# Designing an antibody against a CENP-V/GFA domain protein

The target is a CENP-V/GFA domain-containing protein from Gammaproteobacteria, and our sequence may cover just one domain of it. The binder is an antibody Fv, made of a heavy and a light variable domain.

Target sequence: MVKVVASCQCGQLKFEAESEPVLELICHCPDCQDALQADFANIAFFKLGESLVKGELAEKIYLAESGNETCRQYCVHCETVMFDRSEGFPNLLGVMVSQLYPPFESRAMCHVFVRDKKAGVEIPEGMKQYETGIS

Starting binder: VH: EVQLVESGGGLVQPGRSLRLSCAASGFTLGNYFMHWVRQAPGKGLEWVSGISAVRDRTDYADSVKGRFTISRDNAKNSLYLQMNSLRAEDTALYYCAKNILFLIVAGSESSYWGQGTLVTVSS VL: DIQMTQSPSSLSASVGDRVTITCRASQSIYKNLNWFQHKPGKAPKLLIYGASKLQSGVPSRFSGSGSGTDFTLTISSLQPEDFATYYCQQPHSLTRATFGQGTKLEIK

The predicted pose of the binder on its target:
């Protein structure tokens, strides 16, 4: 039984799961770049029914590049981006890997929206890449 | 029990200043985004100003920018609105509000508003 | 800034009527729109968030729809307690928002 833990920068918004993620990917889309102020987002998806979220959060709703409605959730206190809820994965909770605590080992399974990859960002040889969403 | 109690309103001449206060109880004000919203007589709600929880980032409606200053004192669990160079169009009922600008999700508290304090700016 | 325009400015209706109020944003906000109810002497109350999601404790006769720039609040069968002013609100950020000018719903 693996206990996975994450929190926002200020600690009031927390995540716990008793399971491993079922999917982990790196998204290069502009929405992820803008939201995280970063070159990409590394997102691990956990079963929602096996996840516990505590704390107060705010969300914004957007139509993701995949065509799926997505709710991006962040701490109402410190504005740390924590979660994505997507209609494409209605039973999963996407958790920003940057907020997951050790000893969690990140093992991204693919890169998506690589058409929007920033110059200078390298993708490891042999890694699955998709110009847009997984298909 | 969460409460927000506004005070400091009153009758004031144009060009003068007022300081509004909002005393919070039942929660730690410094942990939340706080706002002032006003309603002029016979008019709708107008968002006036907001302040973030952690970094005290502030923002203002264009109609009050440069004249009003939002602040808080975490030791007194209180929010303030300093209103300078008051104009007749600033006449309104001023509400203090907690967490009014986000989409509510499971586990989040409801937004809370005070009952308001009346500011009348007239000669 | 994004401007929010409500229509109509006021509306007279009878108990039991179906009421529709619209809100238009000056540019696309997707579904990032809330609806508030405000009664004289009371604090404003959140009814609908995310354009269509019903806030806890709000009667199911209230519903919201729309995306992009055009949004609608519907009351399916008006009750005496529903006579109020209704506002759409666009949250720009956690520190900044815009309200529509309001729609006053009066008893006929």
């Amino acid at each position: 039984m693996v206990k996975v833990v994450a929190s926002c920068q200020c600690g009031q918004l927390k995540f716990e799961a008793e399971s491993e993620p079922v999917l982990e990917l790196i998204c290069h889309c502009p929405d992820c770049q803008d939201a995280l102020q970063a070159d990409f987002a590394n997102i691990a998806f956990f079963k929602l029914g096996e996840s516990l979220v505590k704390g107060e959060l705010a969300e914004k709703i957007y139509l993701a590049e995949s065509g799926n409605e997505t709710c991006r959730q962040y701490c109402v206190h410190c504005e740390t981006v924590m979660f994505d809820r997507s209609e494409g994965f209605p039973n999963l909770l996407g958790v920003m890997v940057s907020q997951l605590y050790p000893p969690f080992e990140s093992r991204a399974m693919c890169h998506v929206f690589v058409r929007d990859k920033k110059a200078g960002v390298e993708i490891p040889e042999g890694m699955k890449q998709y110009e847009t969403g997984i298909s | 029990e969460v409460q927000l109690v506004e005070s400091g309103g009153g009758l004031v001449q144009p060009g003068r200043s007022l300081r509004l206060s909002c005393a919070a109880s039942g929660f730690t004000l410094g942990n939340y985004f706080m706002h002032w919203v006003r309603q002029a007589p016979g008019k709708g709600l107008e968002w006036v100003s907001g302040i973030s929880a952690v970094r005290d980032r502030t923002d203002y409606a264009d109609s009050v920018k440069g004249r009003f200053t939002i602040s808080r004192d975490n030791a007194k669990n209180s929010l303030y609105l300093q209103m300078n160079s008051l104009r007749a169009e600033d006449t309104a009922l001023y509400y203090c509000a907690k967490n009014i600008l986000f989409l509510i999700v499971a586990g989040s508290e409801s937004s809370y508003w005070g009952q308001g304090t009346l500011v009348t700016v007239s000669s | 800034d994004i401007q929010m325009t409500q229509s109509p400015s006021s509306l007279s209706a009878s108990v039991g009527d179906r009421v529709t109020i619209t809100c238009r944003a000056s540019q696309s906000i997707y579904k990032n729109l809330n609806w508030f109810q405000h009664k004289p002497g009371k604090a404003p109350k959140l009814l609908i968030y995310g354009a269509s999601k019903l806030q806890s404790g709000v009667p199911s006769r209230f519903s919201g729809s729309g995306s992009g720039t055009d949004f609608t609040l519907t009351i399916s069968s008006l009750q005496p307690e529903d006579f109020a002013t209704y506002y759409c609100q666009q949250p720009h950020s956690l520190t900044r928002a815009t309200f529509g000018q309001g729609t006053k719903l009066e008893i006929k």

The site combines strand residues (V53, L57 to L63, E69 and Y74) with loop residues (C10, G55, E56 and V76 to E79). Numbering runs sequentially along each chain, without an antibody numbering scheme. Binder residues are marked heavy or light.

Nothing here is measured: every structure and every effect on binding is a model's prediction. Each mutant is compared with the template, the best design so far. We begin with a template that the model cannot place on the target with confidence.

## F to L at heavy position 102, G to E at light position 50

How do these mutations in CDR-H3 and CDR-L2 compare with the template? The mutant probably underperforms it. One trades an aromatic ring for a branched side chain, and the other adds a negative charge. Neither design has a reliable pose, and we cannot blame either mutation separately. Both are dropped.

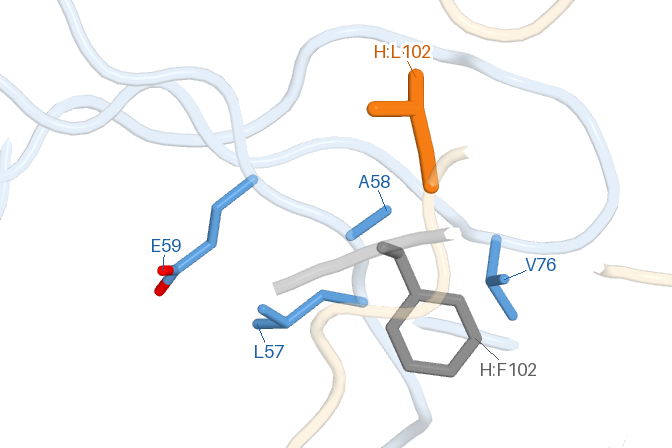
F to L at heavy position 102 with target L57, A58, E59 and V76; in the close-ups, old side chains are gray, new ones orange and target residues blue. The close-ups each come from a single predicted structure, whose polar contacts are dashed; the description keeps to bonds found in a majority of the models.

## V to I at heavy position 54

Is it true or false that this CDR-H2 mutant binds less tightly than the template? True, by prediction. Isoleucine adds only a methylene group, and with the pose still uncertain, contacts offer no explanation. The template stays.

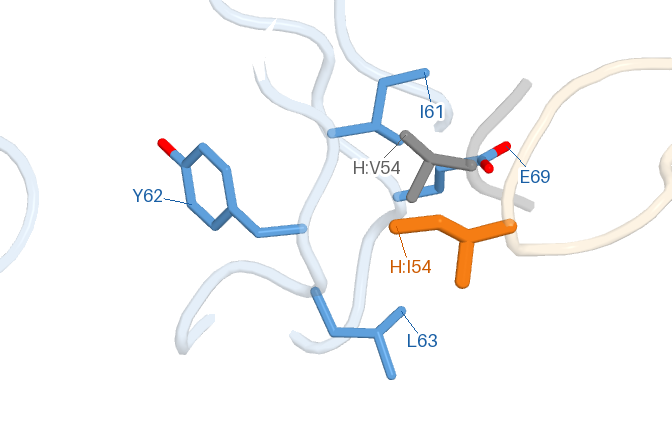
V to I at heavy position 54, with the old binder laid onto the new pose and target I61, Y62, L63 and E69 drawn.

## G to N at light position 50

Does an amide in CDR-L2 lose or gain affinity? Neither, as far as the model can tell. The binder still has no dependable placement, so we learn little about this position's surroundings. We keep the glycine.

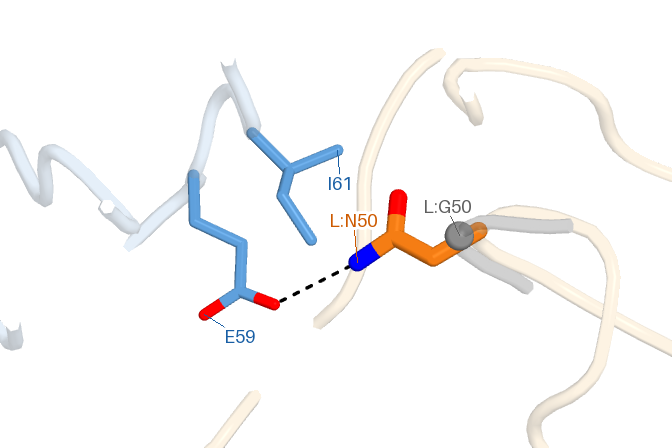
G to N at light position 50, with target E59 and I61.

## G to A at heavy position 107

What would you anticipate from adding this methyl group to CDR-H3? A decline in predicted binding. Alanine allows fewer backbone shapes than glycine, which might matter in a loop, but there is no trustworthy pose to check that against. The template is unchanged.

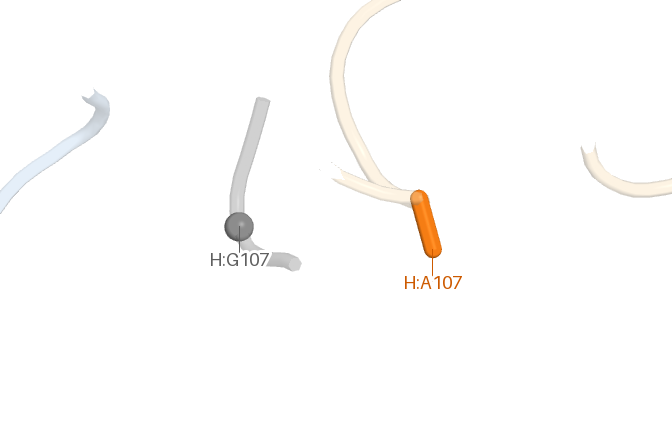
G to A at heavy position 107, with the old binder laid onto the new pose and no target residue close enough to draw.

## A to G at heavy position 53, V to I at heavy position 54

How do these neighboring CDR-H2 mutations alter the interaction? It is predicted to be enhanced, and this mutant becomes the template. A credible pose now emerges. Heavy G53 grazes target H77, while heavy I54 forms a backbone-to-backbone hydrogen bond with H77 and rests against target C78.

Recall that isoleucine alone fared worse. Perhaps glycine supplies the room or flexibility that brings this loop to the target. Since glycine is never tested alone, we cannot tell whether it needs its partner.

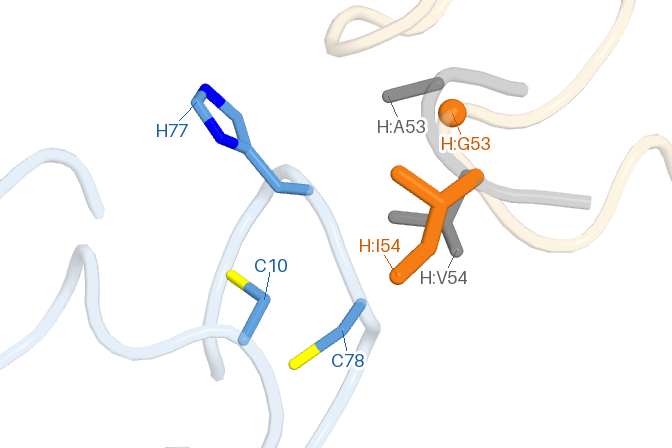
A to G at heavy position 53 and V to I at heavy position 54, with target C10, H77 and C78.

## S to G at heavy position 52

Would you expect another glycine in CDR-H2 to help the binder engage? No, it should hinder engagement. Heavy S52 lightly touches target E79, and without it the pose becomes uncertain again. A small hydroxyl suits a carboxylate neighbor, and adjacent glycines may also leave the loop too loose. Serine stays.

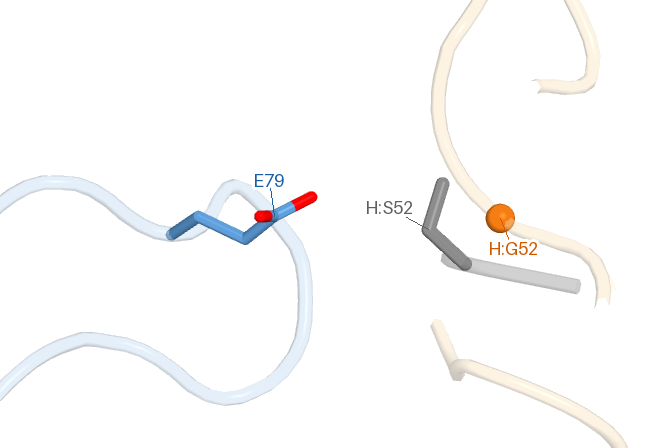
S to G at heavy position 52, with the mutant laid onto the earlier design's pose and target E79 drawn.

## D to G at heavy position 56

How does this CDR-H2 mutant measure up to the template? It probably outperforms it, and we carry it forward. Neither side chain makes a lasting target contact, but others shift. Heavy I54 now packs against target C10 and H77 in place of C78, and heavy F102 reaches target Y74.

The effect appears indirect. Glycine may ease the loop's turn, or removing a negative charge may suit a site that includes E79.

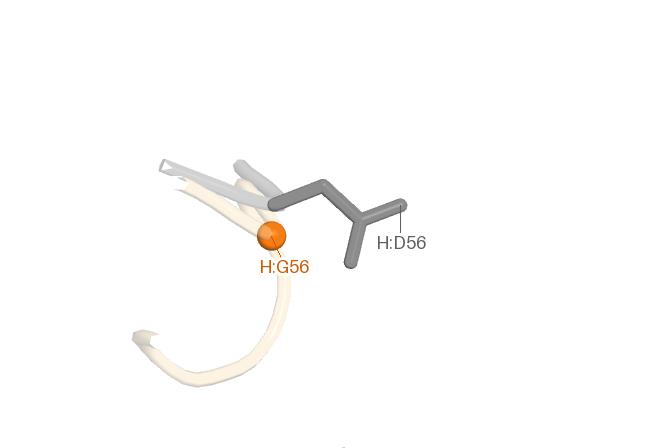
D to G at heavy position 56, with no target residue close enough to draw.

## A to N at heavy position 106

Is it true or false that asparagine here in CDR-H3 loosens binding? False; the mutant is predicted to bind more tightly and becomes the template. Alanine has no persistent contact, whereas heavy N106 lies against target L57. Its extra length plausibly closes a gap, and its amide can offer hydrogen bonds to exposed backbone.

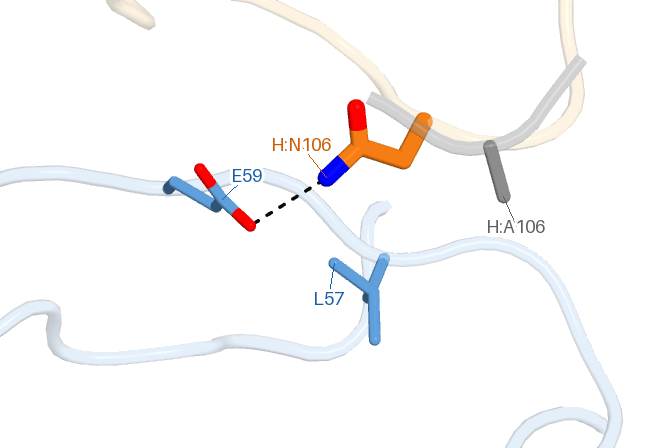
A to N at heavy position 106, with the old binder laid onto the new pose and target L57 and E59 drawn.

## F to Y at heavy position 102

Does a hydroxyl on this CDR-H3 ring lose or gain affinity? It loses a great deal of predicted affinity, so phenylalanine stays. Heavy F102 packs against target A58. Tyrosine keeps that contact and adds target V76, while heavy L103 gains contact with target E59.

The added contacts do not explain the loss. One possibility is that the hydroxyl sits among nonpolar side chains, giving up water without finding a hydrogen-bond partner.

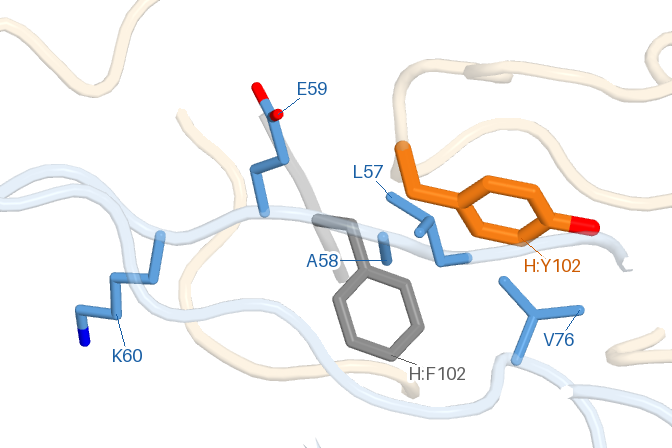
F to Y at heavy position 102, with target L57, A58, E59, K60 and V76.

## N to D at light position 32

What would you anticipate from turning this CDR-L1 amide into an acid? The model anticipates a decline. Light N32 hydrogen-bonds to the backbone of target I61, whereas aspartate only brushes K60 and I61. The shapes are similar, but a carboxylate cannot donate a hydrogen bond, which is probably what this backbone requires. We retain asparagine.

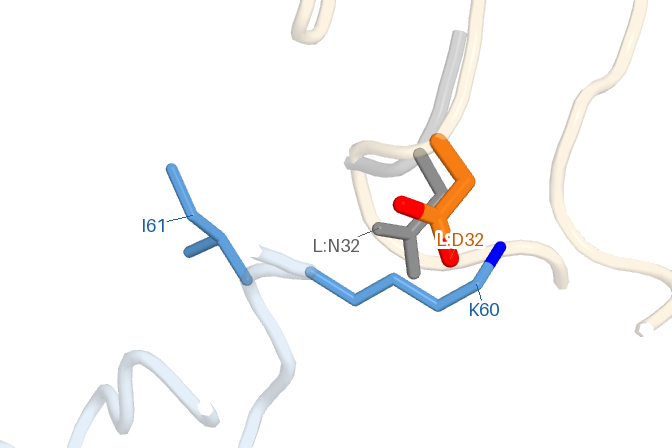
N to D at light position 32, with target K60 and I61.

## N to S at heavy position 31

How does this CDR-H1 mutation alter the interaction? It is diminished in the prediction, and the template stands. Both residues pack against target H77, so contacts alone do not account for the difference. The shorter serine may simply cover less of the histidine ring.

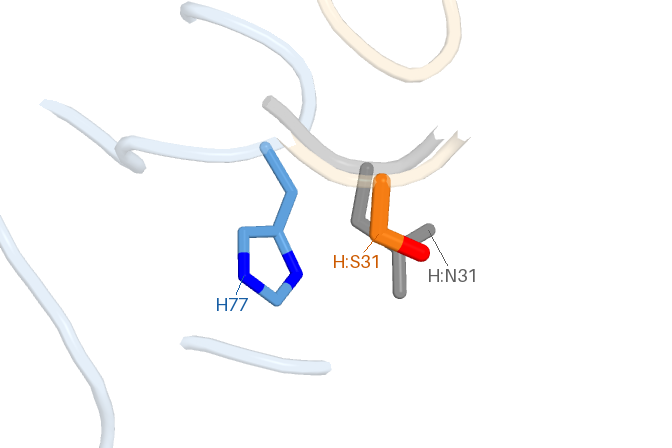
N to S at heavy position 31, with target H77.

## T to L at light position 95

Would you expect leucine in CDR-L3 to help the binder engage? Yes, it should help, and this mutant is our new template. Neither threonine nor leucine touches the target consistently. Elsewhere, framework residue light Y49 gains a hydrogen bond to the backbone of target E59. Leucine may improve packing within the antibody and so adjust how it sits, though the contacts do not establish that.

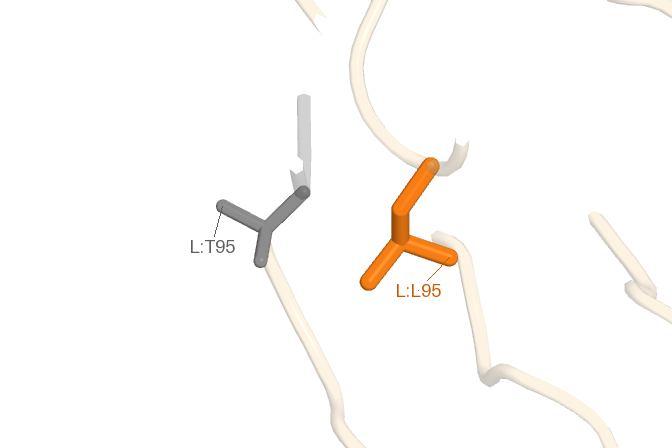
T to L at light position 95, with no target residue close enough to draw.

## R to M at heavy position 55

How does methionine in CDR-H2 compare with the template's arginine? It probably underperforms by a wide margin, so arginine remains. Heavy R55 lies against target E79, while methionine settles against C78 instead. Both are long and flexible, which suggests that the positive charge beside the glutamate matters, even though no salt bridge is modelled for this arginine.

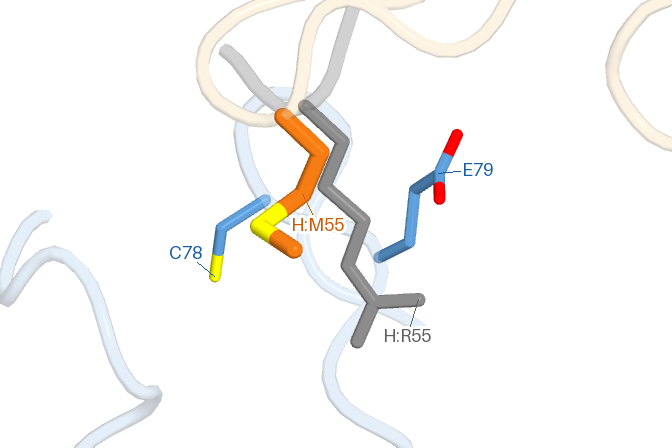
R to M at heavy position 55, with target C78 and E79.

## Y to S at light position 30

Is it true or false that this CDR-L1 mutant binds less tightly? True, according to the model, and we keep tyrosine. Light Y30 spreads across target I61, Y62, L63 and E69, and hydrogen-bonds to E69. Serine only skims I61 through L63.

Light K31 gains packing with target E69 and light N32 with I61, but light Y49 loses its bond to E59. Those neighbors apparently cannot replace a broad ring with a far-reaching hydroxyl.

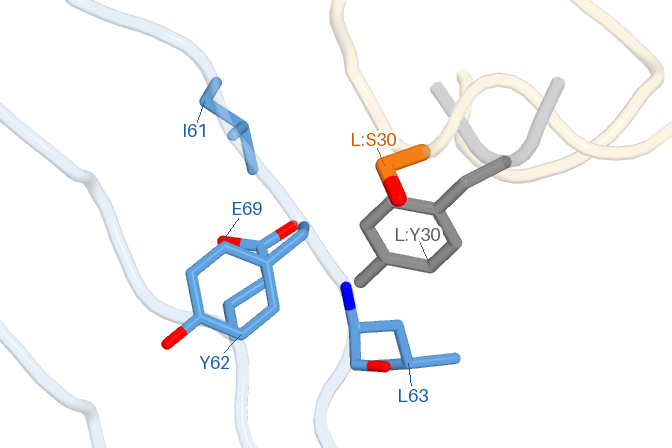
Y to S at light position 30, with target I61, Y62, L63 and E69.

## N to R at heavy position 106

Does arginine at this CDR-H3 position lose or gain affinity? It is predicted to lose affinity, so asparagine stays. In the current template, heavy N106 hydrogen-bonds to the backbone of target G55. Arginine instead bonds to the backbone of V53, packs against V53 and L57, and pairs its own backbone with that of L57.

Meanwhile, heavy S52 loses a hydrogen bond to target E79, heavy I54 loses the C78 contact it had regained, and heavy I104 leaves target E56. Perhaps alanine is too short here, while arginine is long enough to shift the whole binder.

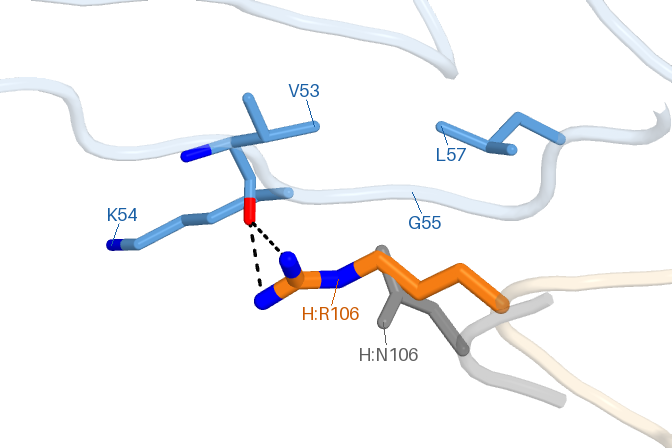
N to R at heavy position 106, with target V53, K54, G55 and L57.

## What this target wants from a binder

The best design carries the heavy mutations A to G at position 53, V to I at 54, D to G at 56 and A to N at 106, plus light T to L at 95. Its predicted binding is far better than that of the start, and its interface is modelled with confidence.

Final binder: VH: EVQLVESGGGLVQPGRSLRLSCAASGFTLGNYFMHWVRQAPGKGLEWVSGISGIRGRTDYADSVKGRFTISRDNAKNSLYLQMNSLRAEDTALYYCAKNILFLIVNGSESSYWGQGTLVTVSS VL: DIQMTQSPSSLSASVGDRVTITCRASQSIYKNLNWFQHKPGKAPKLLIYGASKLQSGVPSRFSGSGSGTDFTLTISSLQPEDFATYYCQQPHSLLRATFGQGTKLEIK

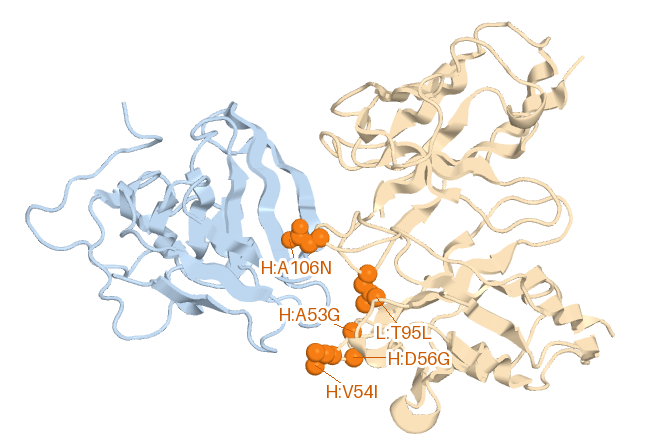
The whole final complex, with the target pale blue, the binder pale orange and side chains that differ from the start as orange spheres.

Around target H77 to E79, the predictions favor heavy G53 and I54 together for a close approach, with heavy N31 against H77. Target E79 draws polar and positive partners: the hydroxyl of heavy S52, the charge of heavy R55 and a salt bridge from heavy R57, which no mutant tests.

Near target A58 and V76, they favor a nonpolar ring at heavy position 102. Along the exposed backbone, they favor medium-sized amides: heavy N106 at target G55 and light N32 at target I61. Heavy V105 and light Y49, both untested, add hydrogen bonds to the backbone of target L57 and E59, respectively. Across target I61 to L63 and E69, the predictions favor a large aromatic with a hydroxyl, light Y30. Outside direct contact, they prefer heavy G56 and light L95.

The changes to avoid most, by prediction, are tyrosine at heavy position 102 and uncharged methionine at heavy 55. The predictions also disfavor an acid at light 32, arginine at heavy 106, and smaller side chains at heavy 31, heavy 52 and light 30.